Side-chain swaps in a nanobody against ribosomal protein bS20

The binder covers a mostly helical surface of small ribosomal subunit protein bS20 from Chlamydiota, where lysine and arginine side chains lie among nonpolar ones. All structures and outcomes here are predictions from modelling, and none has been checked by experiment.

Target sequence: MAEDTAPKAAKKKAVVKVKKPSALKRNLQSEKKRLRNRSYRASVLTSIRAFESSLNQKEAPEAIKTKLNTIYSLMDKGVKKGVYKPQKAARTKARLTARTSK

Starting nanobody (VHH) sequence: QVKLEESGGGLVQAGGSLRLSCAASERTDDFDVMAWFRQAPGAEREFVAVINIGIGTTYYADSVKGRFTISRDNAKVTVYLQMNNLKREDTAVYFCAVEDSLVPTEREKDYQYWGQGTQVTVSS

Residues are numbered sequentially along each chain, with no antibody numbering scheme. Every swap is in the binder, and each mutant is built from and compared with the working design, the best one up to that point.

1. T57->G removes a CDR2 side chain that only grazes target E52. The mutant scores level with the working design and is not kept. Glycine makes no lasting contact, and binder D100 loses its salt bridge to target R91. Neither interaction appears to matter much at this stage.

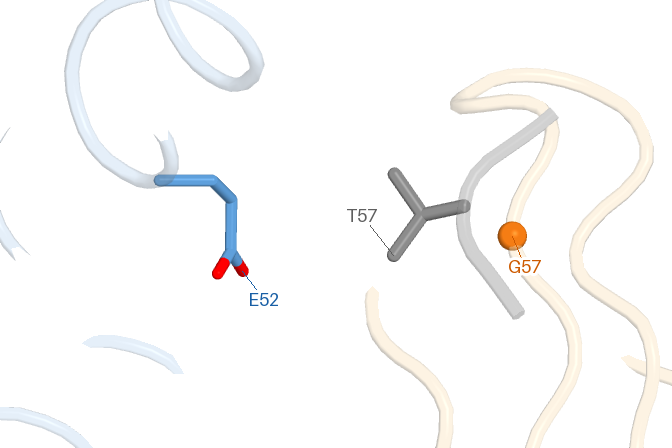
T57->G beside target E52, with the old side chain in gray, the new one in orange and target residues in blue. The close-ups each come from a single predicted structure, whose polar contacts are dashed; the description keeps to bonds found in a majority of the models.

2. D32->Q/Q112->Y changes a CDR1 aspartate that forms a salt bridge with target K88 and a CDR3 glutamine that brushes target R91. The pair is predicted to destabilize the complex. Y112 packs against R91, but Q32 has only slight contact with target L45 and K88. Losing the charge pair is a plausible cause, though the swaps are not tested separately.

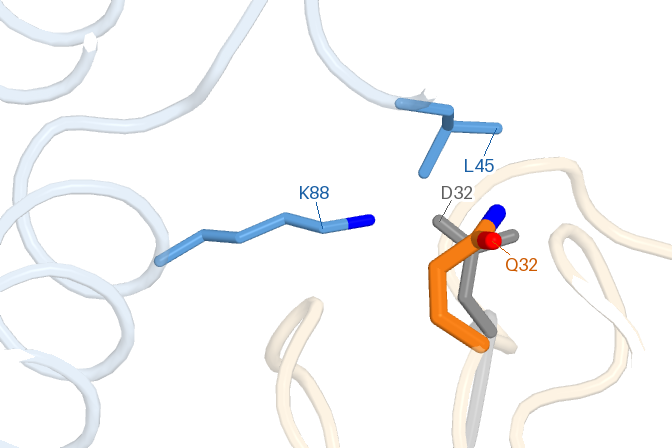
D32->Q with target L45 and K88.

3. F31->M/G54->F alters two lightly engaged positions, F31 in CDR1 near target K88 and G54 in CDR2 near target L45. The result is a predicted loss. M31 remains marginal, F54 rests on target R41, and binder D29 gains a salt bridge to that arginine. Binder D100, however, loses its backbone hydrogen bond to target R91, so the new contacts may come at the expense of CDR3 placement.

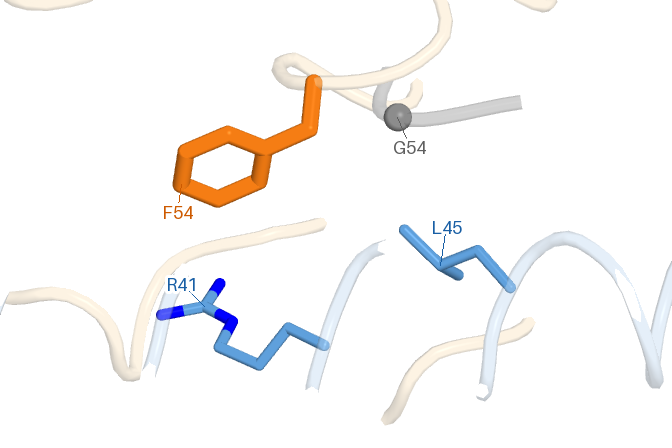
G54->F with target R41 and L45.

4. V103->E/Q112->W replaces a CDR3 valine lying against target R95 and L96, along with the glutamine near target R91. This mutant is a poorer predicted binder. W112 packs on R91, while E103 keeps the valine's contacts and adds a backbone hydrogen bond to R95 and a salt bridge to target R99. Its carboxylate also comes close to target E52, and repulsion, together with the cost of shedding water, may outweigh those additions.

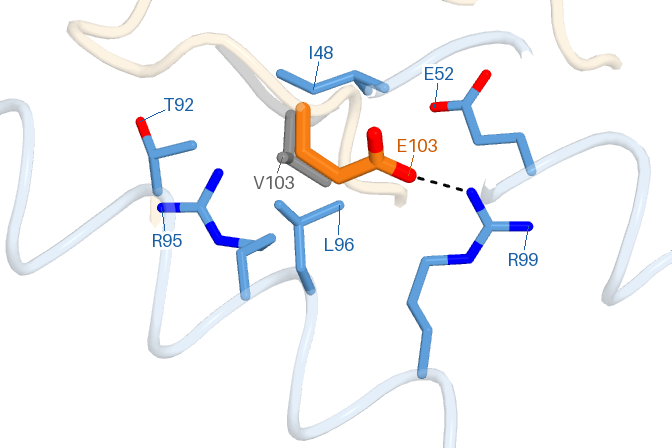
V103->E among target I48, E52, R95, L96 and R99.

5. D29->F/V103->H combines a CDR1 position that has no regular target contact with the same valine on target R95 and L96. It scores below the working design. F29 stays unengaged, whereas H103 keeps the packing and hydrogen-bonds to target E52 and R99. Extra polar contacts again bring no benefit, hinting that position 103 prefers a nonpolar side chain, although F29 may contribute.

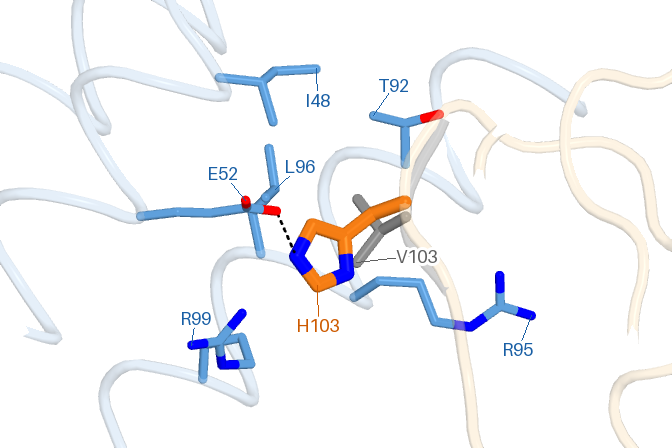
V103->H among target E52, R95, L96 and R99.

6. F31->P/L102->A changes the phenylalanine near target K88 and a CDR3 leucine surrounded by target L45, I48, M75, Y84, K88 and T92, with a backbone hydrogen bond to T92. The outcome is a predicted loss, and the mutant cannot be placed reliably on the target. Alanine would leave this largely nonpolar pocket underfilled, and proline could also distort CDR1.

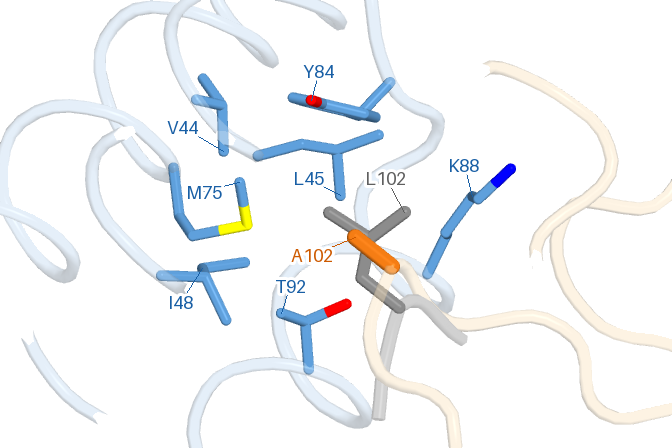
L102->A with target L45, I48, M75, Y84, K88 and T92.

7. M34->A/E99->L replaces a CDR1 methionine with no persistent target contact and a CDR3 glutamate salt-bridged to target R95. The swaps are predicted to stabilize the complex, and both enter the working design. A34 makes no steady contact, and L99 only skims target R91 and R95. The contacts do not explain the gain, which could come from either swap, perhaps through packing within the nanobody.

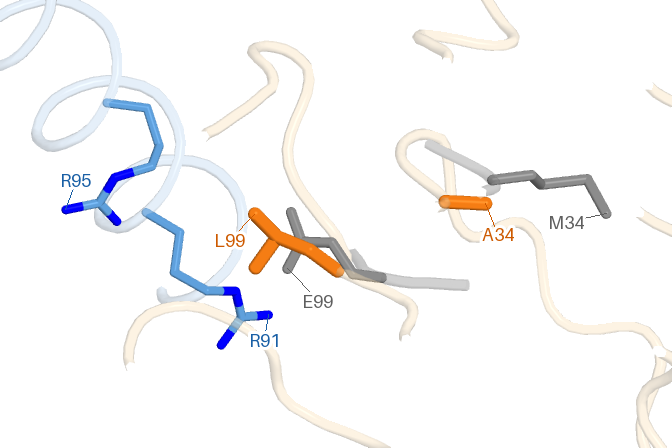
M34->A/E99->L with target R91 and R95.

8. L102->Y/E106->Q changes the leucine in the pocket of target I48, M75, Y84, K88 and T92, plus a CDR3 glutamate with no steady contact. The mutant scores far below the working design. Y102 retains the pocket contacts and also reaches target V44 and L45, Q106 stays unengaged, and binder Q112 loses its packing on target R91. The ring may be too bulky for the pocket, displacing the loop even as it touches more residues.

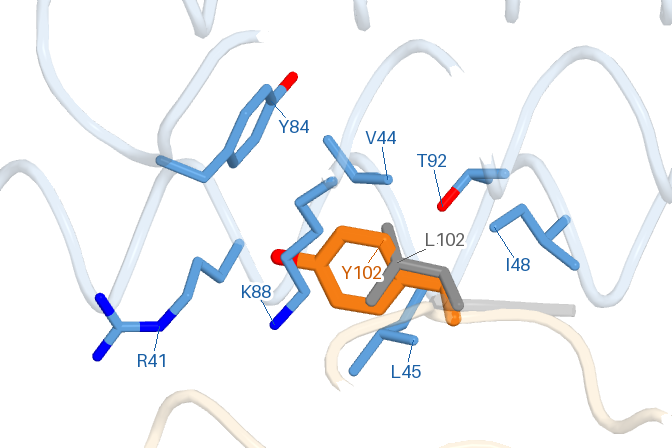
L102->Y with target V44, L45, I48, Y84, K88 and T92.

9. D32->G/D110->L removes two aspartates, D32 paired with target K88 and D110, in CDR3, both packed against and paired with target R95. A large predicted loss follows, with no dependable binding pose. Neither replacement can form a salt bridge, so the binder probably loses charged anchors in both loops. Their separate shares are unknown.

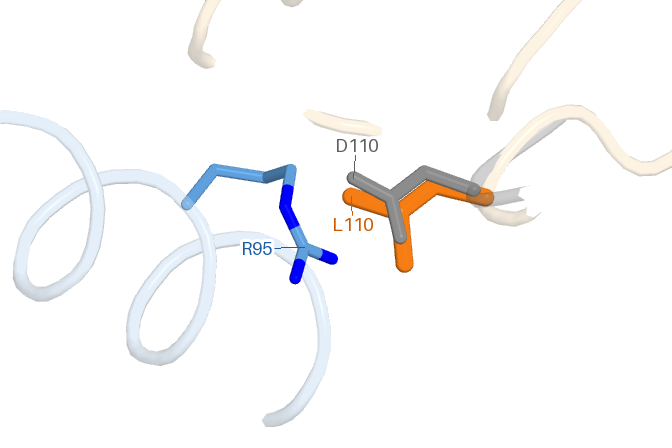
D110->L near target R95, with the mutant laid onto the earlier design's pose.

10. T105->Q/D110->N changes two CDR3 residues that rest on target R95, the aspartate also forming a salt bridge. The mutant is a much poorer predicted binder, and its placement is uncertain. Asparagine keeps roughly the shape of aspartate without the charge. Together with the previous mutant, this suggests that the charge at 110 matters, although the longer Q105 could also interfere.

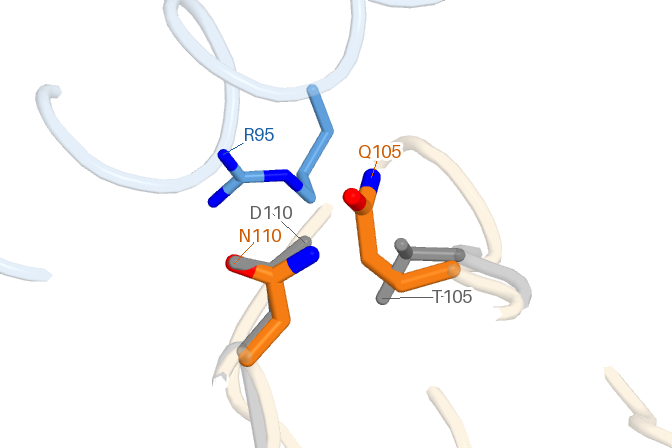
T105->Q/D110->N near target R95, with the mutant laid onto the earlier design's pose.

11. G54->N/V103->I replaces the glycine lightly touching target L45 and R49 and the valine now packed on target I48, R95 and L96. This is a predicted gain, and both swaps are carried forward. N54 only grazes R49, while I103 keeps the valine's contacts and extends to target R99. Binder S101 also gains packing on target R91. A fuller nonpolar fit at 103 is a likely reason, though it is not isolated from N54.

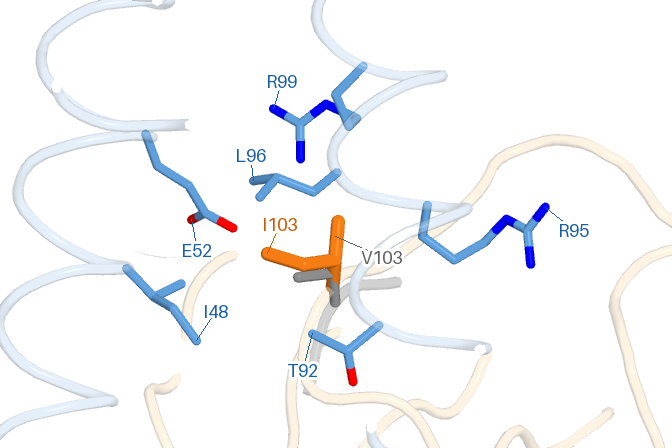
V103->I among target I48, R95, L96 and R99.

12. I55->D/R107->W changes a CDR2 isoleucine packed on target L45, I48 and R49 and a CDR3 arginine close to the like-charged target R95. The pair is predicted to destabilize the complex severely. D55 trades its packing for a salt bridge to R49, and W107 finds no stable partner. The hydrogen bond from binder Y59 to target E52 and the packing of binder S101 on target R91 disappear. An ion pair is probably a poor substitute for covering this nonpolar patch.

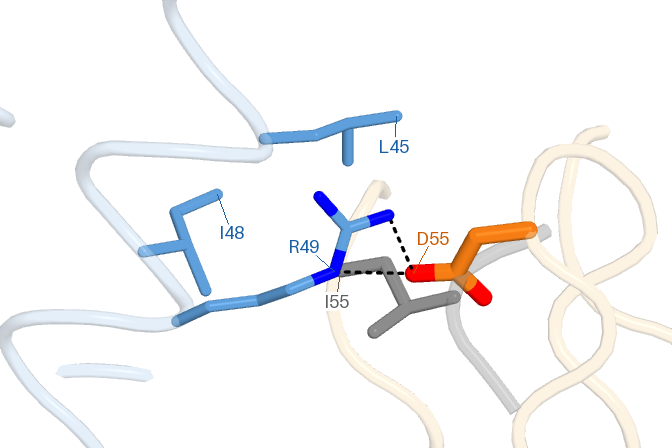
I55->D with target L45, I48 and R49.

13. T105->S/R107->N shortens the threonine resting on target R95 and neutralizes the arginine near it. Predicted binding is essentially unchanged, and the working design stands. S105 touches R95 only lightly, and N107 has no regular contact. Both the packing and the repulsion may be minor, or their removal may cancel out.

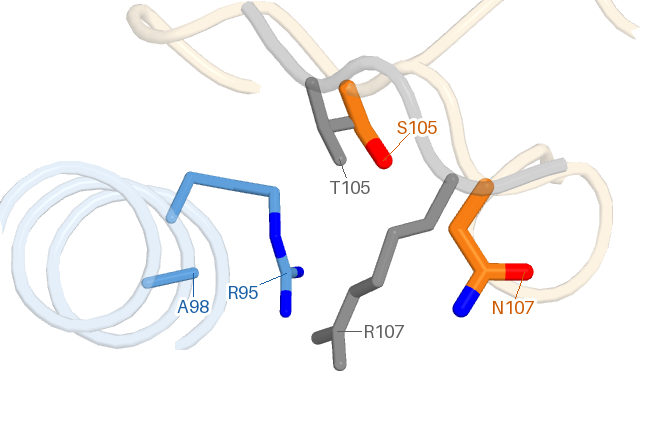
T105->S/R107->N with target R95 and A98.

14. L99->D acts alone on the leucine that now packs against target R95. It scores above the working design and is adopted. D99 forms a salt bridge with R95, and other contacts appear: binder S101 packs on target T92, binder P104 packs on target E52, and the backbone of binder D110 hydrogen-bonds to R95. Since the original glutamate also paired with R95, charge may be only part of the reason, with the shorter aspartate letting CDR3 sit more closely.

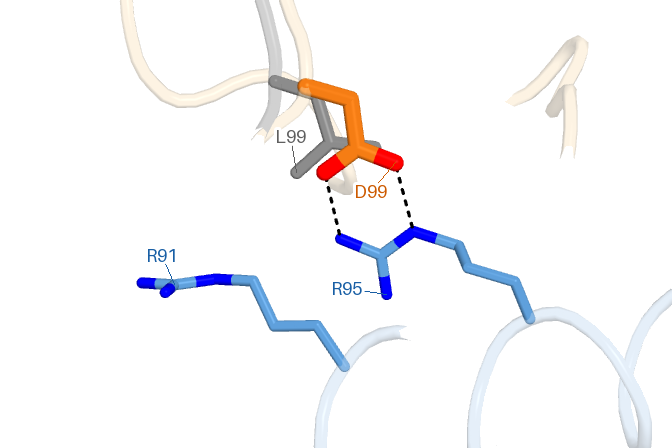
L99->D with target R91 and R95.

15. D100->N/E106->Y changes a CDR3 aspartate that packs on and forms a salt bridge with target K88, and the unengaged glutamate at 106. The mutant is a better predicted binder and becomes the working design. N100 keeps the packing without the salt bridge, and Y106 brushes target R99. Target R91 gains a salt bridge from binder D99 and a backbone hydrogen bond from binder D110, while binder Y59 gives up a hydrogen bond to R99 and packs on target E52. Thinning a cluster of acids may let the remaining ones pair better, but neither swap can be credited alone.

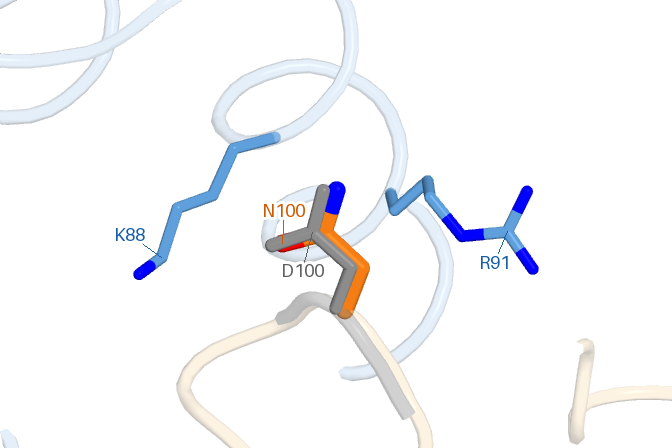
D100->N with target K88 and R91.

16. I103->N is a single swap of the isoleucine packed on target I48, R95 and L96. It produces a large predicted loss and leaves no trustworthy pose. An amide of similar size presumably cannot replace hydrocarbon against this surface. The result isolates position 103 and agrees with the earlier mutants carrying glutamate or histidine there.

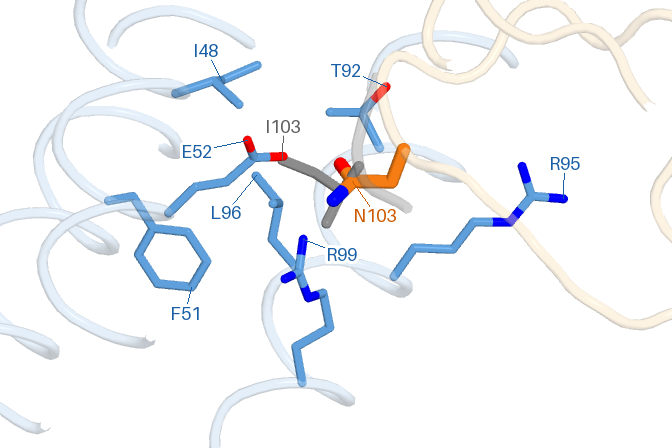
I103->N among target I48, R95, L96 and R99.

17. D99->A/L102->T replaces the aspartate bridging target R91 and R95 and the leucine in the pocket around target I48, M75 and Y84. The mutant scores well below the working design, by a wide margin, and its position on the target is unresolved. Alanine cannot pair with the arginines, and threonine is smaller and more polar than leucine. Because an uncharged residue was tolerated at 99 earlier, the pocket swap is the likelier main cause.

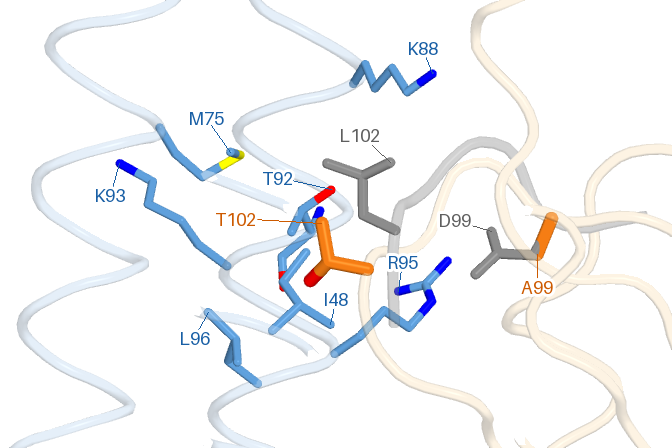
D99->A/L102->T with target I48, M75, K88, T92 and R95, with the mutant laid onto the earlier design's pose.

18. P104->Y/R107->F changes the arginine near target R95 and a CDR3 proline that packs on target E52 and makes a backbone hydrogen bond to target R99. The predicted loss is large. Y104 retains those contacts and packs on R99, F107 stays unengaged, and binder N100 gains a hydrogen bond to target R91. However, binder N52 and Y59 lose their hydrogen bonds to E52, and binder T57 loses its packing there. The tyrosine may crowd CDR2 away, or the loop may need proline's rigidity.

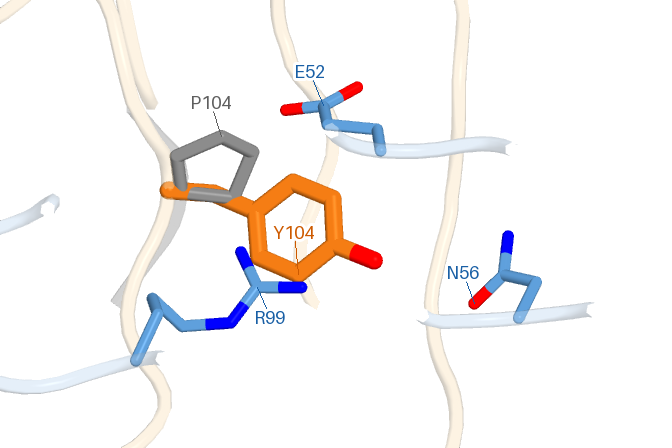
P104->Y with target E52, N56 and R99.

19. T57->D/P104->E replaces two residues that pack on target E52, the threonine by now also hydrogen-bonding to it. The swaps are predicted to destabilize the complex greatly. Both acids form salt bridges with target R49, but E104 lies close to the like-charged E52. Although binder S101 and I103 gain hydrogen bonds to target R95, binder N52 loses its bond to E52, and binder N54 and I55 lose packing on target L45 and I48, respectively. Charge repulsion and a displaced CDR2 probably outweigh the new pairs.

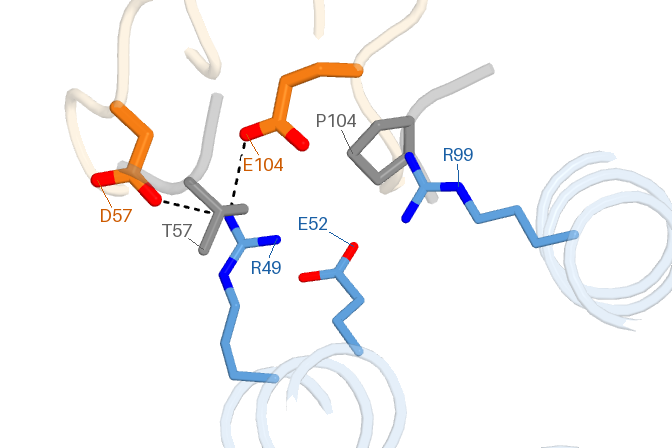
T57->D/P104->E with target R49, E52 and R99.

The best design overall is mutant 15, which carries M34->A/G54->N/E99->D/D100->N/V103->I/E106->Y. It is a far better predicted binder than the starting nanobody, and its interface is modelled with confidence.

Final sequence: QVKLEESGGGLVQAGGSLRLSCAASERTDDFDVAAWFRQAPGAEREFVAVININIGTTYYADSVKGRFTISRDNAKVTVYLQMNNLKREDTAVYFCAVDNSLIPTYREKDYQYWGQGTQVTVSS

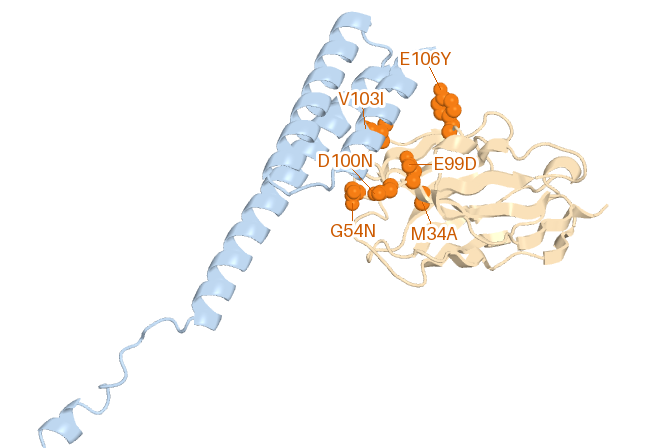
The whole final complex, with the target in pale blue, the binder in pale orange and side chains that differ from the start as orange spheres.

The predictions favor a nonpolar center of well-matched size. Binder L102 fills the pocket formed by target I48, M75, Y84, K88 and T92, binder I103 lies on target I48, R95 and L96, and binder I55 covers target L45, I48 and R49. Mutants with smaller or aromatic residues at 102, or polar ones at 103 or 55, all score lower, although only position 103 is tested alone.

Around that center, the predictions favor aspartates at binder position 32 for target K88, at 99 for target R91 and R95, and at 110 for R95. Neutral asparagine serves at 100. Target E52 appears best met by uncharged partners, with hydrogen bonds from binder N52, T57 and Y59 and packing from P104. The changes to avoid are added acids near target E52, a bulky replacement for the proline, and salt bridges gained at the cost of nonpolar packing.